# Tuning a nanobody against an actinomycete monooxygenase

A protein surface that mixes greasy and charged side chains is an awkward thing to bind. Covering the hydrophobic parts pays, but any polar group buried along the way gives up its water and needs a new partner. That is the problem on this largely helical face of an antibiotic biosynthesis monooxygenase from Actinomycetes.

Target sequence: MVVFVNRLVLTGSAAELEQRYAKVADFMRAQDGIIRYRLLRSRKDPSVYFNVAEWTDQERFDRALKDPRFRSLLAPVLEVVTGEPYVTDVVLAGEAVQVG

Starting nanobody (VHH): QVQLQESGGGLVQSGGSLRLSCAASRNITSFYAIGWYRQAPGNQRELVASISKDGILRYVDSVKGRFTISRDIAENTVYLQMNSLNPEDTAVYYCKGIPFDESSTYEYWGKGTQVTVSS

The two are predicted to dock like this:
Amino acid sequence: MVVFVNRLVLTGSAAELEQRYAKVADFMRAQDGIIRYRLLRSRKDPSVYFNVAEWTDQERFDRALKDPRFRSLLAPVLEVVTGEPYVTDVVLAGEAVQVG
Amino acid sequence: QVQLQESGGGLVQSGGSLRLSCAASRNITSFYAIGWYRQAPGNQRELVASISKDGILRYVDSVKGRFTISRDIAENTVYLQMNSLNPEDTAVYYCKGIPFDESSTYEYWGKGTQVTVSS
Repeated sequence: MVVFVNRLVLTGSAAELEQRYAKVADFMRAQDGIIRYRLLRSRKDPSVYFNVAEWTDQERFDRALKDPRFRSLLAPVLEVVTGEPYVTDVVLAGEAVQVG
Repeated sequence: QVQLQESGGGLVQSGGSLRLSCAASRNITSFYAIGWYRQAPGNQRELVASISKDGILRYVDSVKGRFTISRDIAENTVYLQMNSLNPEDTAVYYCKGIPFDESSTYEYWGKGTQVTVSS
């Protein structure tokens, strides 16, 4: 599993980012290997967002990124943010303890 | 490899005008969008104006009616005509290109050009 984390700083409006990102997310939800995504907004600095997406492996993530439809949907998003992307490995994970 | 180079910045009195140029090293119609962004000290970089591949223009509210983005495809250049400048327009202005290709690069930035508006 790889986790894509992208720190996004608004260069346009929050509403525009969220509306445009929804179209990218709809595409990504349909791709082989997507596990889950979240678009997060910092409570401390509302101009900062984090895109966190979990993928089964690097190969499936790379395949989705190379799809021309992804590039066409991403371009409008990039008009209103600048990003600092990272592909990461999970080094520690856990679930909440269920108490009976 | 894409290179974007800004020019046309400088010092101007309030109420004056400047024209910024962004020269691209490849056909500007190969970008989904090219835009102007600005950053004043202590602030985040913000969109000022952009022109999409399809010719759609976008402006931030504070510059509407004063700034005009345009392009010259033959010269591979995008322009920002800045009229009625005021001290709040003082910033480093950057050109950004969003390419349409399979490269790992999602955006290209120029090095910036300083615009200073004196009262």

Every structure and outcome here is computed, and none rests on a binding measurement. Residues are numbered sequentially along each chain, without an antibody numbering scheme. Each design is built on the best so far, called the reference, and compared with it. Mutations are always in the nanobody.

## Thr105Trp

The starting nanobody has no reliable pose, so Thr105 in CDR3 has no known partner. With tryptophan there, the design is a poorer predicted binder. Its placement stays uncertain, so no contact can explain the loss.

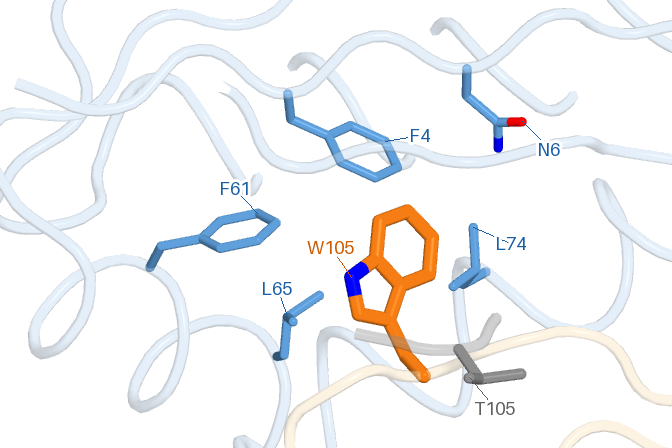
Thr105Trp near target Phe61, Leu65 and Leu74, with the old side chain gray, the new one orange and target residues blue. These views use one predicted model apiece and draw its polar contacts as dashes; the text goes by what most predictions agree on, which may be fewer bonds.

## Tyr32Arg, Ser50Lys, Tyr106Leu and Glu107Asn

These mutations span all three CDRs, at positions with no established contacts, and shift the charge toward positive. The result is a poorer predicted binder, still without a dependable pose. No single mutation can be blamed.

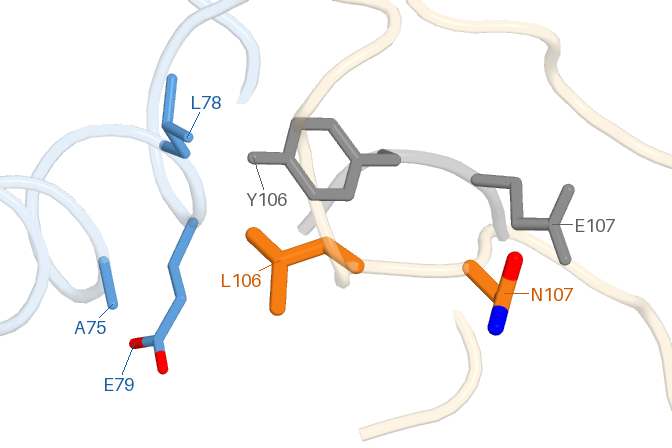
Tyr106Leu and Glu107Asn with target Ala75, Leu78 and Glu79.

## Asp101Glu

CDR3's Asp101, also without a known partner, gains a methylene and keeps its charge. Predicted binding is about the same, and the pose remains unresolved.

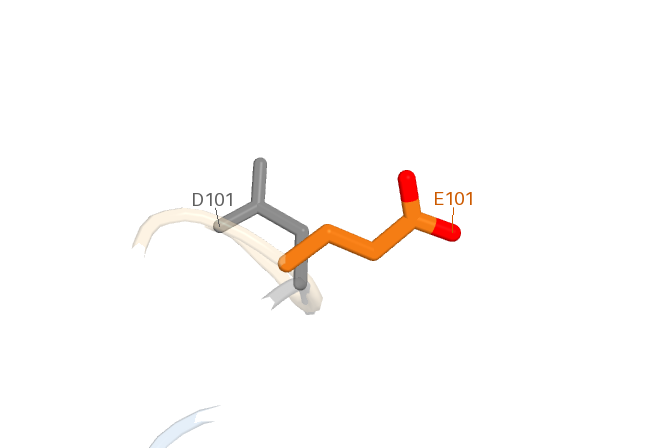
Asp101Glu, with no target residue close enough to draw.

## Tyr32His

Tyr32 in CDR1, whose contacts are unknown, takes a smaller, more polar ring. This makes a poorer predicted binder that again cannot be placed with confidence. The starting sequence remains the reference.

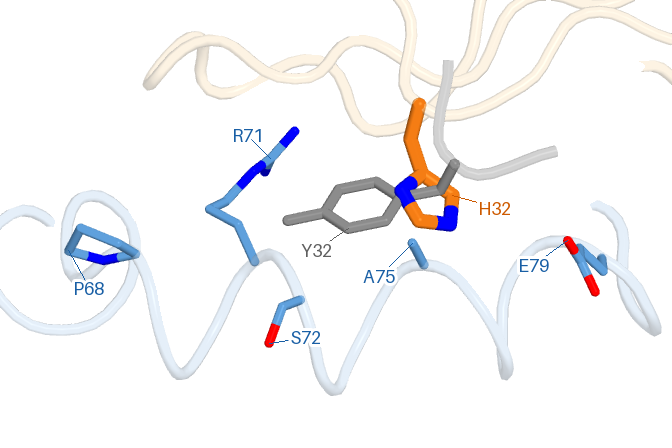
Tyr32His with target Arg71, Ser72 and Ala75.

## Tyr32Gln, Asp101Glu, Glu102Asp and Ser104Asn

A flexible amide replaces the CDR1 ring, alongside three conservative CDR3 changes, all at positions with no assignable contacts. The design is a better predicted binder and becomes the reference.

A credible pose now appears. Gln32 packs against target Ala75, Glu101 and Asp102 graze target Arg71, and Asn104 has no lasting contact. Glutamine may fit this helix better than a rigid ring, but the credit belongs to the set.

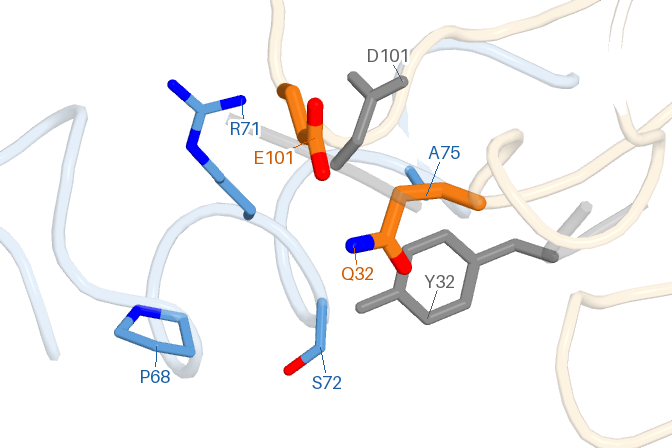
Tyr32Gln and Asp101Glu with target Arg71, Ser72 and Ala75.

## Ile34Met

Ile34 in CDR1 makes no consistent contact with the target. Methionine gives a better predicted binder and is carried forward. It makes no such contact either, so the interface does not explain the gain. This position usually points into the nanobody core, where repacking could adjust the loop.

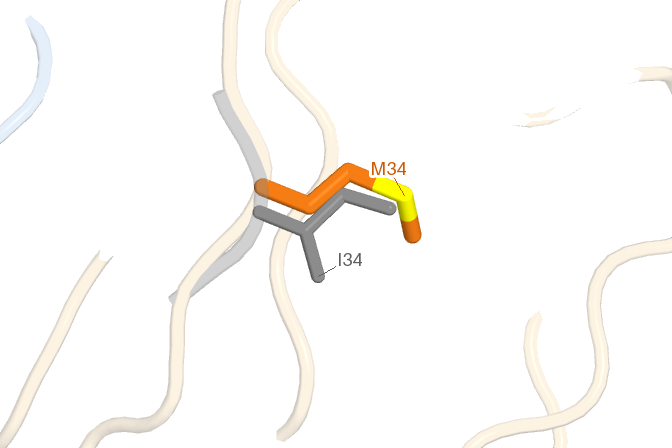
Ile34Met, with no target residue within drawing range.

## Gln32Tyr and Asp102Glu

Two positions return to their starting residues. In the reference, Gln32 lies against target Arg71 and Ala75, while Asp102 brushes Arg71. The double reversion is a far poorer predicted binder, with no trustworthy pose. At least one of Gln32 and Asp102 seems important, though this pair cannot say which.

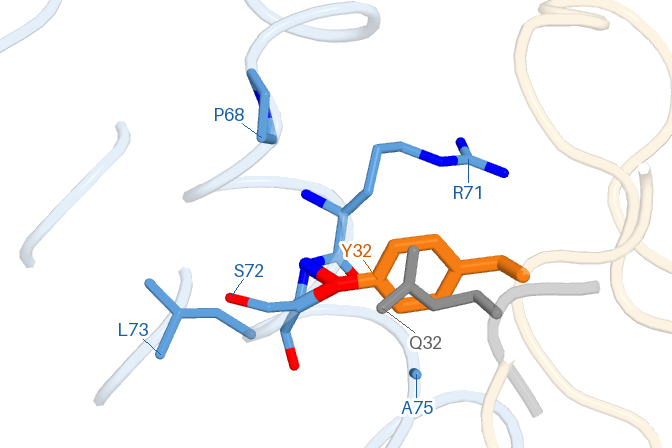
Gln32Tyr with target Arg71, Ser72 and Ala75.

## Glu101Asp

Glu101, which only skims target Arg71, reverts to aspartate. Out comes a better predicted binder, the new reference.

Asp101 has no stable target contact, but Arg58 in CDR2 gains a salt bridge to target Glu79. The benefit is probably indirect, perhaps a small shift in how the nanobody sits. The same swap was neutral before there was a pose, so its effect depends on context.

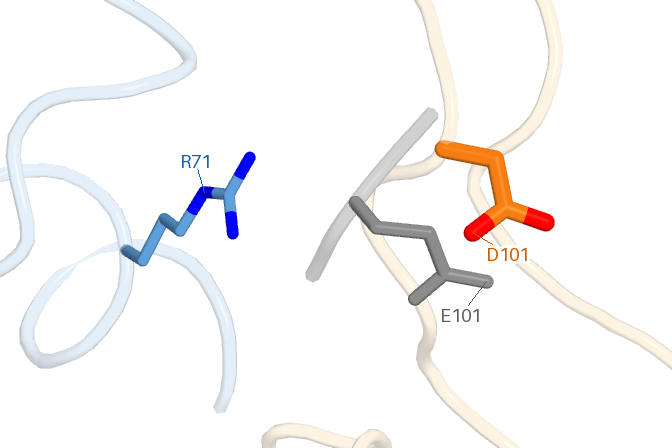
Glu101Asp beside target Arg71.

## Ala33Gly

Ala33 in CDR1 touches target Glu79 only lightly. Removing its methyl group yields a far poorer predicted binder, and the pose becomes uncertain. So faint a contact hardly accounts for that. Glycine's extra backbone freedom may loosen the loop that presents Gln32.

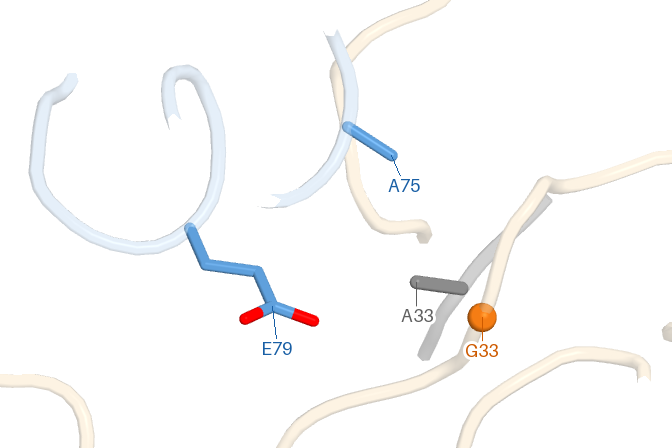
Ala33Gly, overlaid on the reference pose, with target Ala75 and Glu79.

## Pro99Arg and Thr105Val

Neither Pro99 nor Thr105 in CDR3 holds a steady contact with the target. Changing both produces a better predicted binder, and both mutations are kept.

Val105 packs on target Leu65, while Arg99 finds no regular partner. The nanobody's Ser50 now packs on Glu79, its Asp102 backbone hydrogen-bonds to Arg71, and its Ser103 hydrogen-bonds to Asp62. In exchange, its Phe100 gives up a backbone hydrogen bond to Arg71 and packing on Ala75 and Leu78.

Trading threonine's hydroxyl for a methyl should suit a leucine neighbour, and removing proline may let the loop resettle. Either could be responsible.

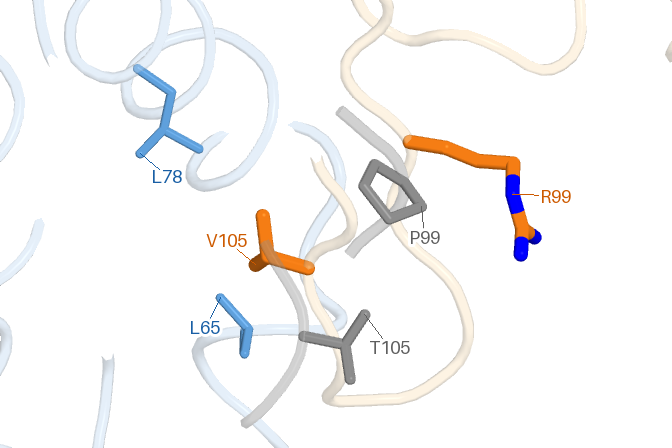
Thr105Val and Pro99Arg with target Leu65 and Leu78.

## Arg58Leu

Arg58 in CDR2 rests on target Pro76 and sits near target Arg20, a like charge. Leucine in its place makes a far poorer predicted binder.

Leu58 just reaches Arg20 and Glu79, and the Pro76 packing is gone. That packing, and perhaps attraction to Glu79, apparently outweighs any repulsion. Nearby like charges are not automatically a defect.

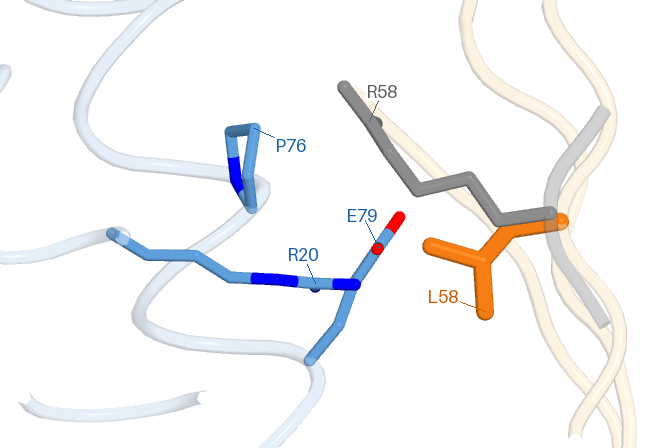
Arg58Leu with target Arg20, Pro76 and Glu79.

## Gln32Lys, Ser50Phe, Arg58Glu and Phe100Gly

All four old residues engage the target: Gln32 at Arg71 and Ala75, Ser50 through a hydrogen bond to Glu79, Arg58 at Pro76, and CDR3's Phe100 at Leu65, Arg71 and Leu74. Replacing them together leaves a far poorer predicted binder, in a different pose.

Lys32 now meets target Thr11 and Phe50 lies on Leu10 and Ser47, while Glu58 grazes Ala14 and Arg41 and Gly100 grazes Thr82. Too many anchors probably disappear at once for the original arrangement to hold.

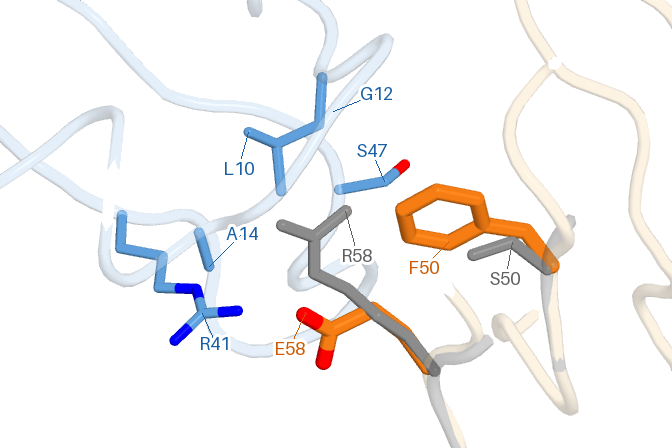
Arg58Glu and Ser50Phe in the variant's pose, with target Leu10, Ala14, Arg41 and Ser47.

## Phe100Leu

This mutation keeps position 100 hydrophobic but removes the ring that covers target Leu65, Arg71 and Leu74. The design is a poorer predicted binder. Leu100 retains only Arg71, suggesting that it is too small to reach the target's leucines.

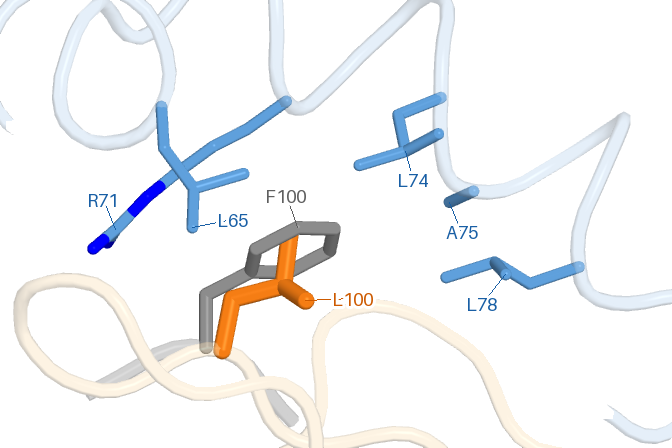
Phe100Leu with target Leu65, Arg71 and Leu74.

## Asp101Trp

In the current reference, Asp101 makes glancing contact with target Arg71. The tryptophan version is neither a better nor a poorer predicted binder to any clear degree, and is not kept. Trp101 also only skims Arg71, so this position probably faces mostly solvent.

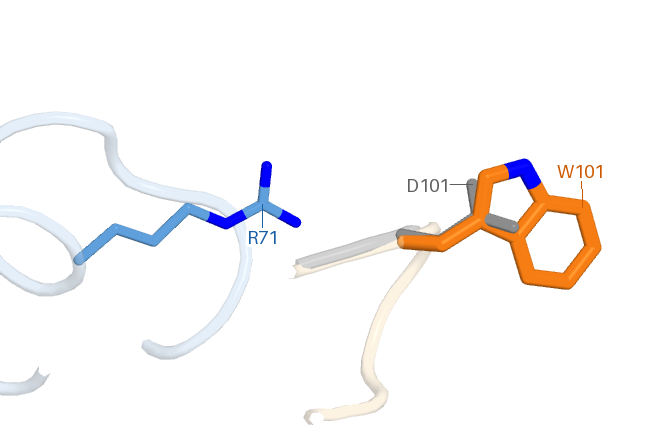
Asp101Trp beside target Arg71.

## Gln32Asp, Ser50His, Phe100Met and Ser103Trp

These mutations remove Gln32 from target Arg71 and Ala75, Ser50 from Glu79, Phe100 from the patch around Leu65, and Ser103 from its hydrogen bond with Asp62. What results is a far poorer predicted binder with no reliable pose. Large rings may not fit where small serines meet carboxylates, but the effects cannot be separated.

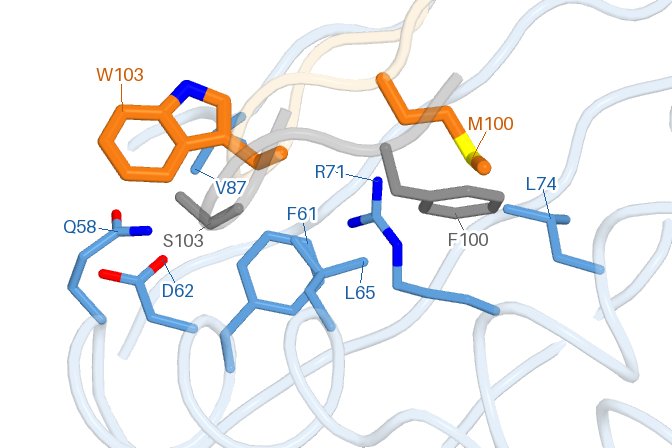
Phe100Met and Ser103Trp with target Asp62, Leu65, Arg71 and Leu74.

## Gln32Glu

Gln32, packed against target Arg71 and Ala75, becomes an acid of nearly the same shape. Predicted binding is essentially unchanged, and glutamine stays. Glu32 keeps the same packing and forms no salt bridge with Arg71, so shape seems to count for more than charge here.

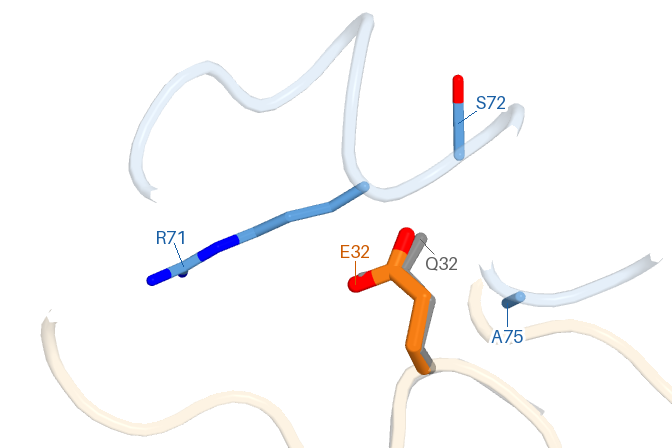
Gln32Glu with target Arg71, Ser72 and Ala75.

## Phe100Tyr

A hydroxyl is added to the ring that sits on target Leu65, Arg71 and Leu74. This design is a far poorer predicted binder.

Tyr100 hydrogen-bonds to the backbone of Arg71 and Ala75 and still packs on Arg71 and Leu74. However, it leaves Leu65, and the nanobody's Gln32 loses its packing on Arg71. Satisfying the hydroxyl probably pulls the ring out of place, costing more than the hydrogen bonds return. As with leucine, the loss coincides with uncovering Leu65.

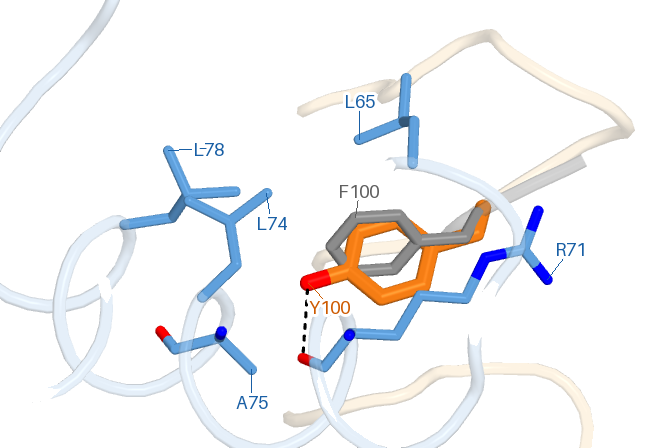
Phe100Tyr with target Leu65, Arg71, Leu74 and Ala75.

## Ser50Val

Ser50 in CDR2 both packs against and hydrogen-bonds to target Glu79. With valine, the nanobody is a poorer predicted binder.

Val50 keeps the packing but cannot donate a side-chain hydrogen bond. Framework residues suffer too: Tyr37 no longer packs on Glu79, nor Gln44 on target Leu10. A branched hydrocarbon likely crowds the carboxylate while offering it no partner.

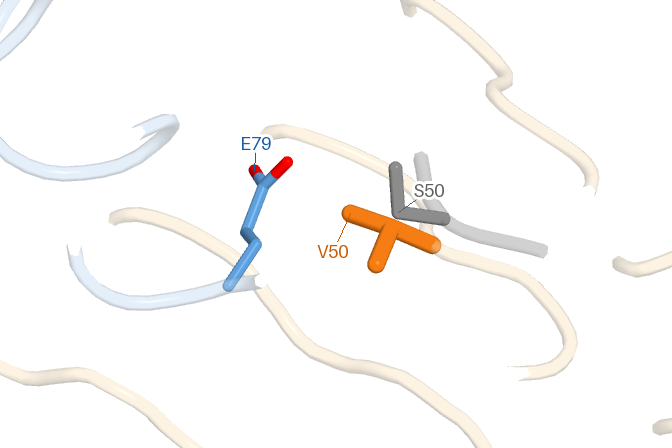
Ser50Val beside target Glu79.

## What this target wants from a binder

The best design is the one reached with Pro99Arg and Thr105Val, which also carries Tyr32Gln, Ile34Met, Glu102Asp and Ser104Asn. It is a far better predicted binder than the start, with a confidently modelled interface.

Final nanobody: QVQLQESGGGLVQSGGSLRLSCAASRNITSFQAMGWYRQAPGNQRELVASISKDGILRYVDSVKGRFTISRDIAENTVYLQMNSLNPEDTAVYYCKGIRFDDSNVYEYWGKGTQVTVSS

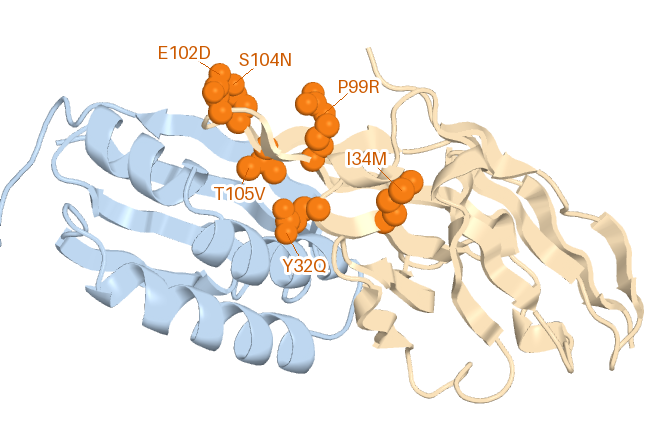
The final complex, with the target pale blue, the nanobody pale orange and side chains that differ from the start as orange spheres.

At the target's Leu65, Arg71 and Leu74, the predictions favor a plain aromatic ring, Phe100, with Val105 alongside on Leu65. Next to it, the nanobody's Ser103 hydrogen-bonds to Asp62 and its Asp102 backbone to Arg71. Position 32 does best with glutamine or glutamate lying along Arg71 and Ala75.

Around target Glu79, the predictions favor a small hydrogen-bond donor at 50, alanine at 33, and the long, charged Arg58 on neighbouring Pro76. The nanobody's Tyr37 and Ile98 also pack on Glu79.

Other modelled contacts grip the target's backbone: Tyr37 at Glu79, Gln44 at Leu10, Leu47 at Thr11, Lys96 at Leu78 and Val81, and Glu107 at Gly83. None is tested by a single mutation, so their individual worth is unknown.

The predictions disfavor leucine or tyrosine at 100, glycine at 33, valine at 50, leucine at 58, and replacing several anchors at once. Position 101 accepts even tryptophan, but with no predicted gain.